# Side-chain swaps in a minibinder against a Mytilus DZIP3-like HEPN domain-containing protein

A lone threonine interrupts the hydrophobic run that begins the target, a DZIP3-like HEPN domain-containing protein from Mytilus. All structures and outcomes described here are computed, and experiments could show something different.

Target sequence, possibly one domain of the protein: MLIFTAVRLKREEHQPVRNSELTTDEVNYLRMIHLLVRVACPVVRMYFDKEIQPDQLRKTLDKYRSEMVTRYRKKDTIINDSQWSLLYGPYIGQKVTSNDFDIRLMTYLLSTLAHIEVGDVYPVYSNTSIHAMLSRIQLISNETLRNFEGKLSGYKFNKNWDCIGQTDFLC

Starting binder, 73 residues: MTKEEKEKLRRRIWKTYLDVKKDFPDGVGGDVKEYEVDDDGAYFLFQVKSEHLDEYFEFLIELAKEVRKVLND

Backbone model:
């Protein structure tokens, strides 16, 4: 199983730190990347495979090919060229597996192929629905991807960790 | 930063990645699918096998430490 992870490594702006040392915030950023890959991604895949059964994935993708091609051609999608090849590569009947998908691709496909709402605004804390859980994970994943500073406060890390742990993932 | 300075920094950070990768079991550093360097730092897009995820965090920490040395030089 192959997983894509984006990592940003920044110049220290304010004061010299020892060349071999990272700040707590920099360690938290890298730990967040690892948490998303090790914990969040497998849980999202579990839901993905329940909604789009593995033996139906090729058929479902082919059913929606026209819509997907239109979105891809218009650049109206988060799907990069490598991921496009995973879904709709050049070979007829090309095998496809969710094991090669990252969080963003899985939530995108859940929305487009299974019509499961995955929002772009943090749900209220008391909302424990599957939609709310997927929305929180997608938001945390996107924020980590877009984190150009490569730093994450302990407070924000703990909030993100609590969000991921609120789901029934460990039950 | 000039084009020449950027290219020199880019080569130094790439060498750093290769050197750090050697300290870990085969496959832990994964493959780099995208790599960019700008005035603020470096960006990597890694493709990593799931069987290496336990070692991957230690690799990221070590890479970050060594790249920090290059960026602060």

The binder's second strand pairs with the target strand carrying that threonine, T5. Its second helix covers target V7 and L9 and lies against the target helix bearing L30, H34 and R38.

## A42S, L60K and L63F

The first variant changes binder A42, whose backbone pairs with target L9, L60, which touches target V7 and L30, and L63, which touches L9. It comes out far behind the starting design in the prediction, with no reliable binding pose. Burying lysine among hydrophobic residues is a plausible cause, though the swaps are not separated.

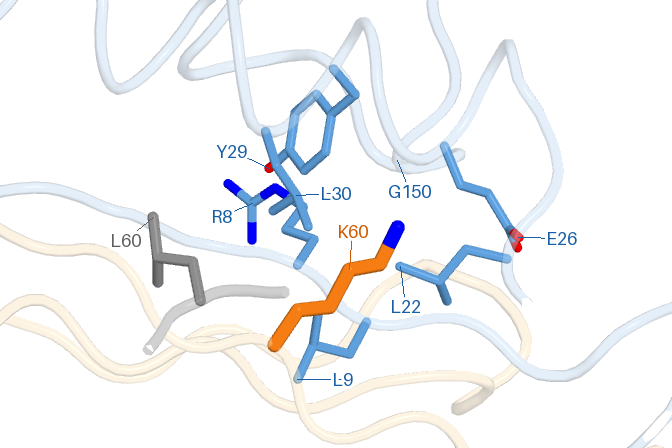
L60K overlaid on the earlier pose near target L9, E26 and L30, with the old side chain gray, the new one orange and target residues blue. Throughout, dashed lines are the polar contacts of just the one model drawn; the text goes by what most predictions agree on, which may be fewer bonds.

## F46W, Y56K and L60Q

Binder F46 pairs with target T5 and touches V7, Y56 hydrogen-bonds to T5, and L60 lies against V7 and L30. Swapping all three is predicted to be deleterious. The model cannot place the binder confidently, perhaps because a larger ring and two flexible polar side chains fit this largely hydrophobic patch poorly.

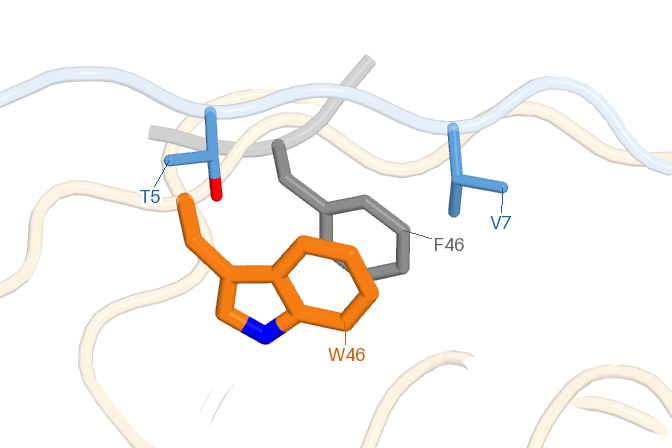
F46W beside target T5 and V7.

## Y56F, I61A and K65E

These swaps affect binder Y56, the partner of target T5, I61, which touches target L22, V27 and L30, and K65, which rests on L22. Predicted affinity decreases, and the pose becomes uncertain. Losing the hydrogen bond to T5 or adding negative charge near target E21 could contribute.

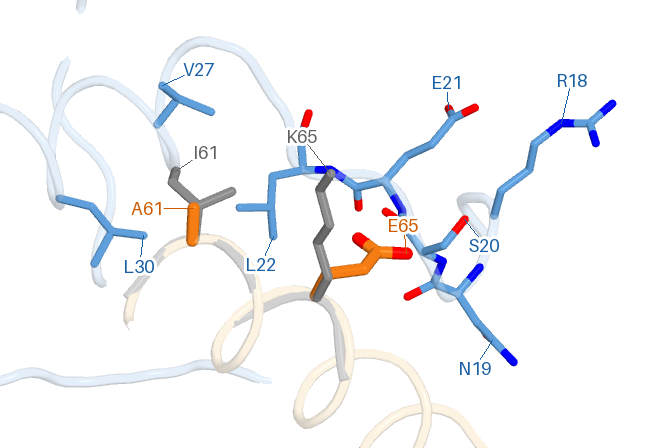
K65E and I61A overlaid on the earlier pose near target E21, L22, V27 and L30.

## Y43D

Binder Y43 lies across target A6 and R8. With aspartate there, the design is less likely to bind, by the model. No dependable pose emerges, suggesting that a possible attraction to R8 cannot replace the ring's packing surface.

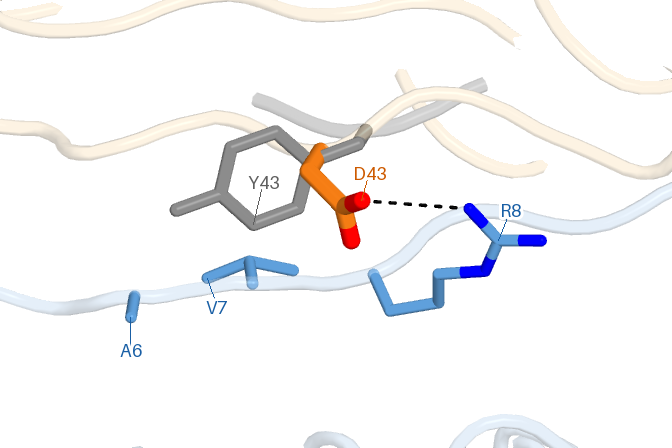
Y43D beside target A6, V7 and R8.

## Y43N, K49P and F57A

Along with Y43, this variant replaces binder K49, which touches target L2, and F57, which meets target L30, R31 and H34. The combination is predicted to be harmful and leaves the binding geometry unresolved. It removes two aromatic rings and puts proline in the pairing strand, any of which might be responsible.

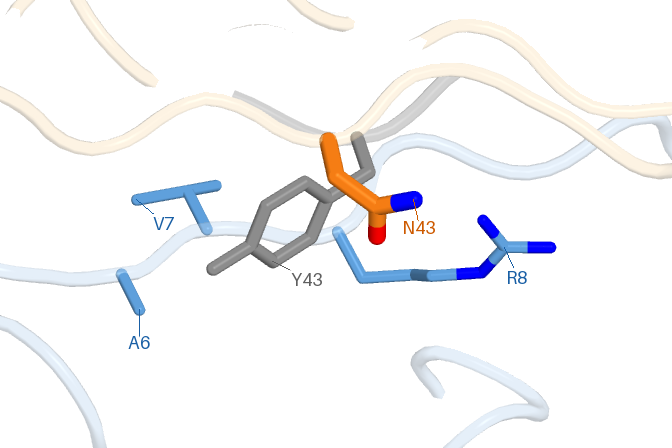
Y43N near target A6, V7 and R8.

## I61G

Glycine removes the side chain of binder I61, which contacts target L22, V27 and L30. Predicted affinity increases greatly, and this variant becomes the best design so far. G61 only grazes target S20 and L22. Elsewhere, binder V48 gains packing with target I3, L53 with H34, and S50 adds a hydrogen bond to M1, while binder D39, F44 and K49 lose contacts. Glycine usually destabilizes helices, so the benefit may come from letting the binder settle differently once the bulk is gone.

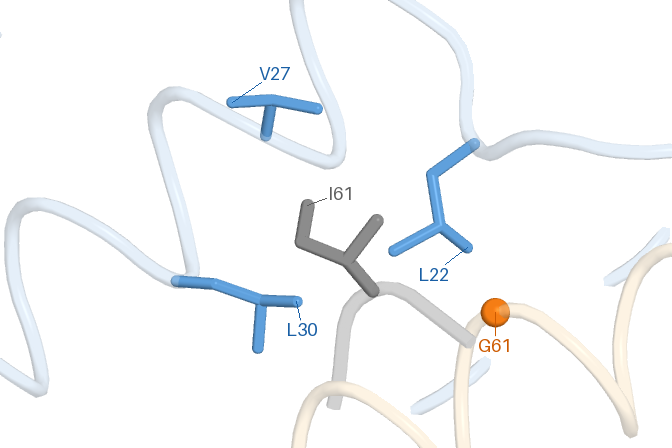
I61G facing target L22, V27 and L30.

## L71I

With I61G carried forward, binder L71 touches target L9, K10 and R11 and makes a backbone hydrogen bond to R11. Isoleucine is predicted to be neutral and is not kept. It retains all but the K10 contact, and binder K33 leaves target F4. Similar hydrophobic bulk apparently serves equally well.

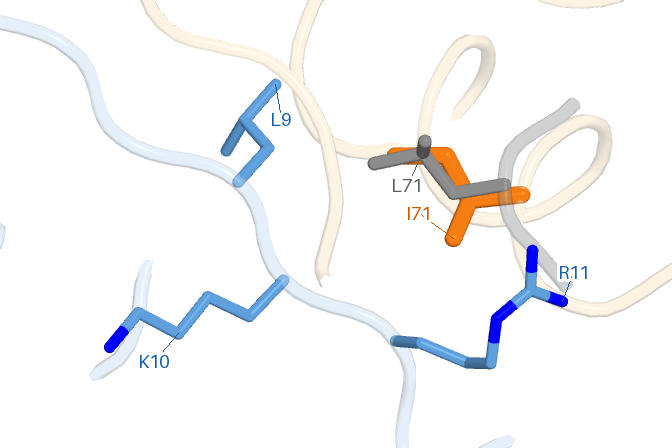
L71I beside target L9, K10 and R11.

## A42I, L53M and R68A

Binder A42 pairs with target L9, and L53 touches target I3, H34 and V37. Binder R68 forms a salt bridge with target E26 and a hydrogen bond to the E21 backbone. The triple swap falls far behind the best design so far in the prediction, without a trustworthy pose. Losing the arginine's polar links or crowding position 42 could each explain this.

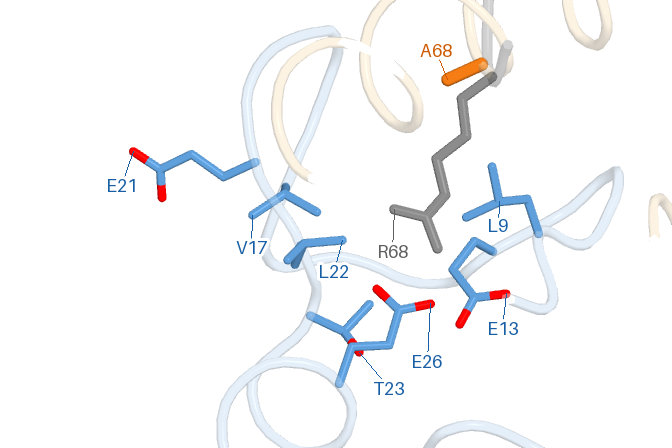
R68A overlaid on the earlier pose near target E21, L22 and E26.

## A64Y

Binder A64 sits against target L9 and L22. Tyrosine leaves predicted affinity about the same, so alanine stays. The ring also reaches target V7 and E26, and binder F44 gains packing on V7 and L9 while L45 loses target A6. There seems to be room here, but little reward for filling it.

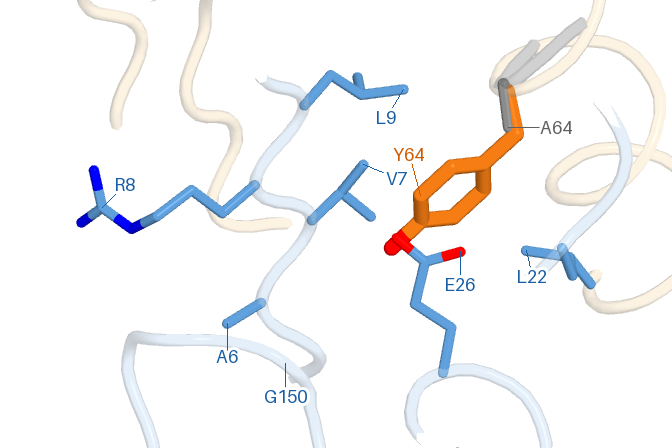
A64Y among target V7, L9, L22 and E26.

## G29S, Y35F and L63M

Binder G29, in a loop, and Y35, in the first strand, have no lasting target contact, while L63 just brushes target L9. Together the swaps are predicted to be beneficial, and all three are carried forward. S29 and F35 still make no consistent contact, M63 lightly touches target V7 and L9, and binder A64 loses target L22. These small changes do not explain the gain, and no single swap can be credited.

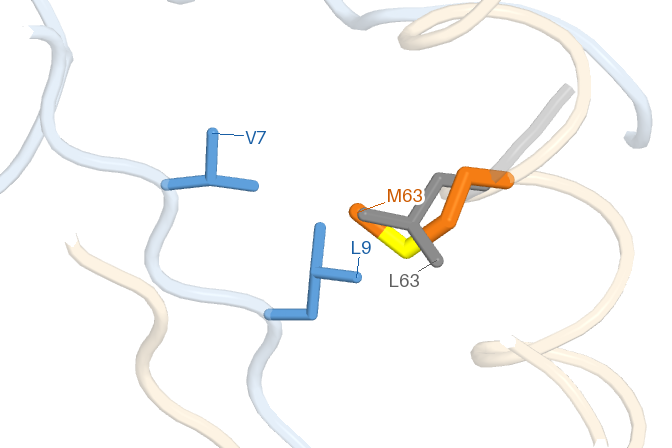
L63M near target V7 and L9.

## A42G

This swap removes the methyl group from binder A42, the backbone partner of target L9. By the model, the variant is much less likely to bind. The backbone hydrogen bond survives, but binder A64 and L71 lose their packing on L9 and touch target L22 and K10, respectively. Glycine's flexibility may loosen the strand and the packing around it.

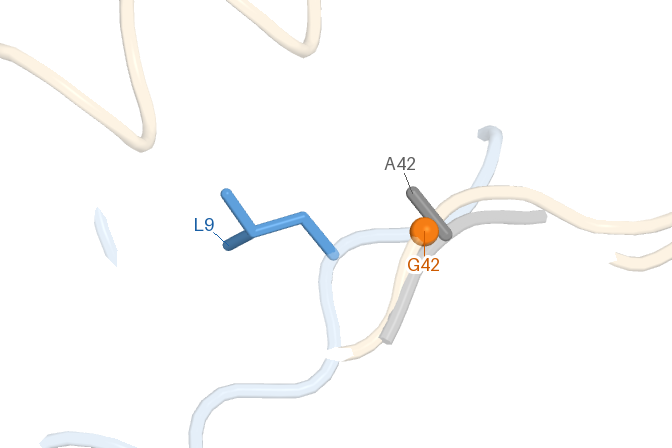
A42G opposite target L9.

## L71Y

In the best design so far, binder L71 touches target L9 and makes a backbone hydrogen bond to R11. Tyrosine is predicted to be strongly deleterious. No reliable pose is found, possibly because the hydroxyl is hard to accommodate beside hydrophobic L9.

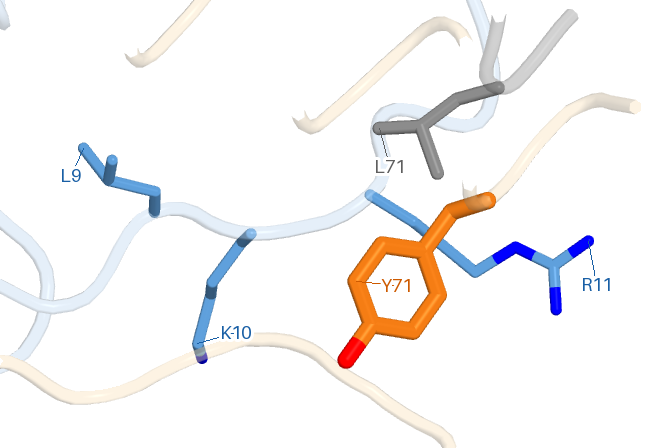
L71Y near target L9, K10 and R11.

## A42W, F44Y and K65V

Binder A42 and F44 pair with target L9 and V7, respectively, and K65 touches target S20. Predicted affinity decreases sharply with these swaps, and the binder's placement is uncertain. Tryptophan may overcrowd the strand junction, although the other two swaps could share the blame.

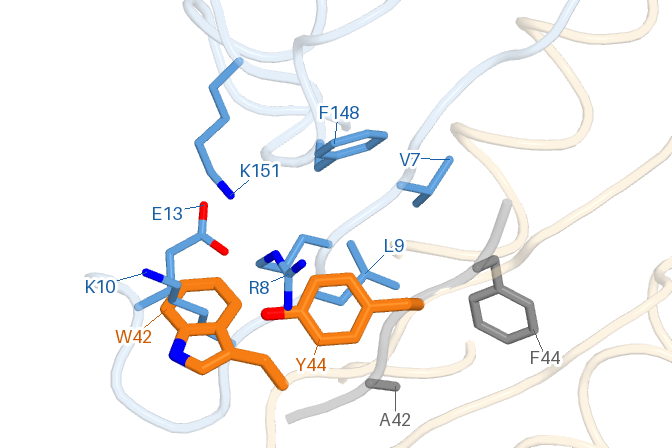
A42W and F44Y overlaid on the earlier pose near target V7, R8, L9 and K10.

## F44N, A64F and K65L

Here the swaps fall on binder F44, paired with target V7, A64, against target L9, and K65, against target S20. The variant comes out far behind in the prediction and has no well-defined pose. Since position 64 tolerates tyrosine in an earlier design, suspicion falls more on the other swaps, particularly asparagine, a poor strand former.

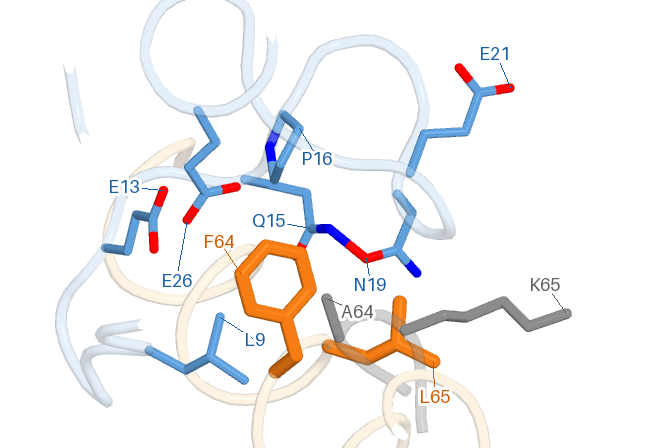
A64F and K65L overlaid on the earlier pose near target L9, E21 and E26.

## Y56H

Binder Y56 both leans on and hydrogen-bonds to target T5. Histidine is predicted to be helpful and joins the best design so far. H56 keeps both interactions, while binder L60 gains contact with T5, L53 gains target R38, and F57 loses target H34. The shorter polar ring may let the helix sit closer to the target strand.

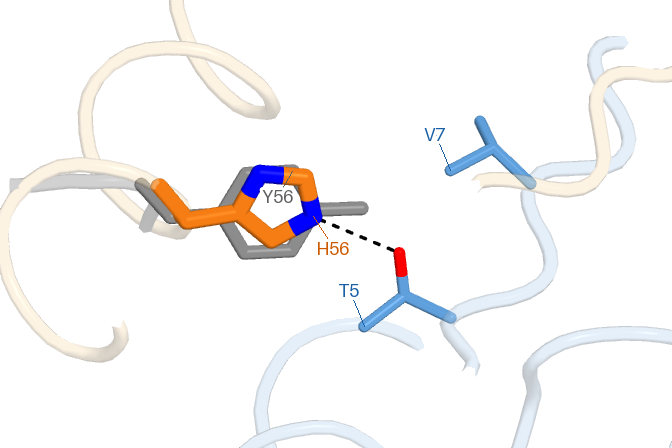
Y56H beside target T5 and V7.

## Y43F

This swap takes the hydroxyl off binder Y43, which covers target A6 and R8. It is predicted to be harmless but brings no gain, and is not kept. F43 holds both contacts and adds target F148, while binder K65 gains target S20 and R68 loses its hydrogen bond to target E21. Set beside Y43D, this suggests that the ring is what matters.

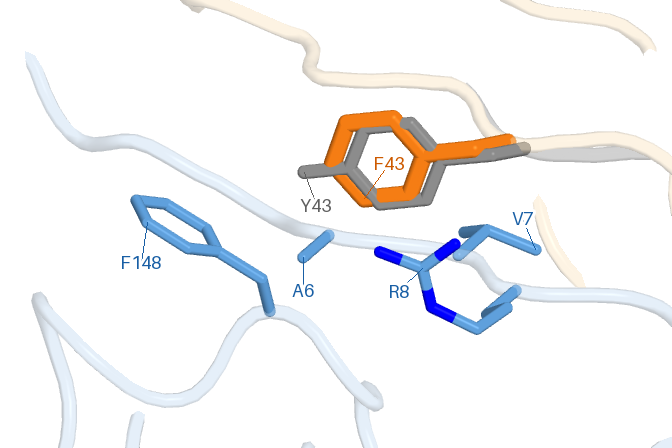
Y43F with target A6, R8 and F148.

## L71F

Phenylalanine replaces binder L71, which now rests on target L9 alone. The variant comes out about level in the prediction, and leucine stays. F71 touches target L9, K10 and R11. Its tolerance points to the hydroxyl as the problem in L71Y, although the two variants also differ at position 56.

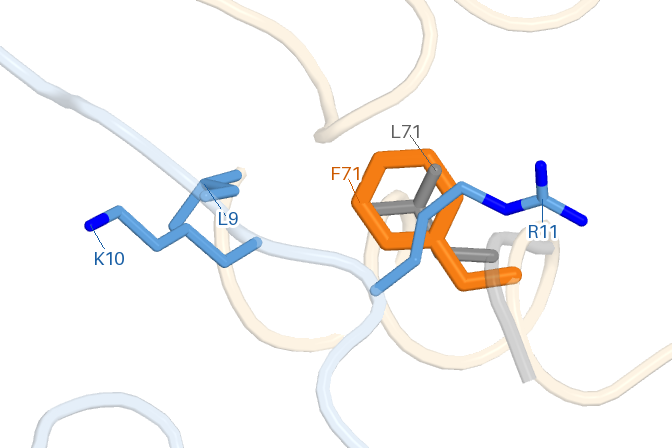
L71F against target L9, K10 and R11.

## The final design and what the target favors

The best design overall carries G29S, Y35F, Y56H, I61G and L63M. It comes out far ahead of the start in the prediction, with a confidently modelled interface.

Final sequence: MTKEEKEKLRRRIWKTYLDVKKDFPDGVSGDVKEFEVDDDGAYFLFQVKSEHLDEHFEFLGEMAKEVRKVLND

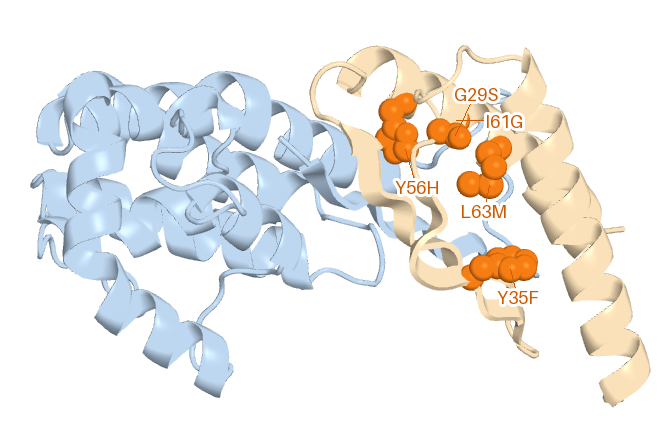
The final complex, with the target pale blue, the binder pale orange and side chains that differ from the start as orange spheres.

The predictions favor a binder that pairs along the target's first strand, with backbone hydrogen bonds from binder D40, A42, F44, F46, V48 and S50 to target R11, L9, V7, T5, I3 and M1. On that binder strand they prefer alanine at 42 and an aromatic ring at 43.

On the binder helix, the favored design sets hydrophobic L53, F57 and L60 against the target helix, and M63, A64, V67 and L71 over target V7 and L9. Binder D54 and R68 flank this patch with salt bridges to target R38 and E26, though neither is tested alone. The clearest single-swap preferences are glycine over isoleucine at 61 and histidine over tyrosine at 56, facing target T5. Position 64 tolerates tyrosine, and 71 accepts isoleucine or phenylalanine.

The predictions argue against glycine at binder position 42, aspartate at 43 and tyrosine at 71. Less certainly, because the evidence comes from combined swaps, they also disfavor polar residues at 60, bulky ones at 42, and the loss of F44, F57 or R68.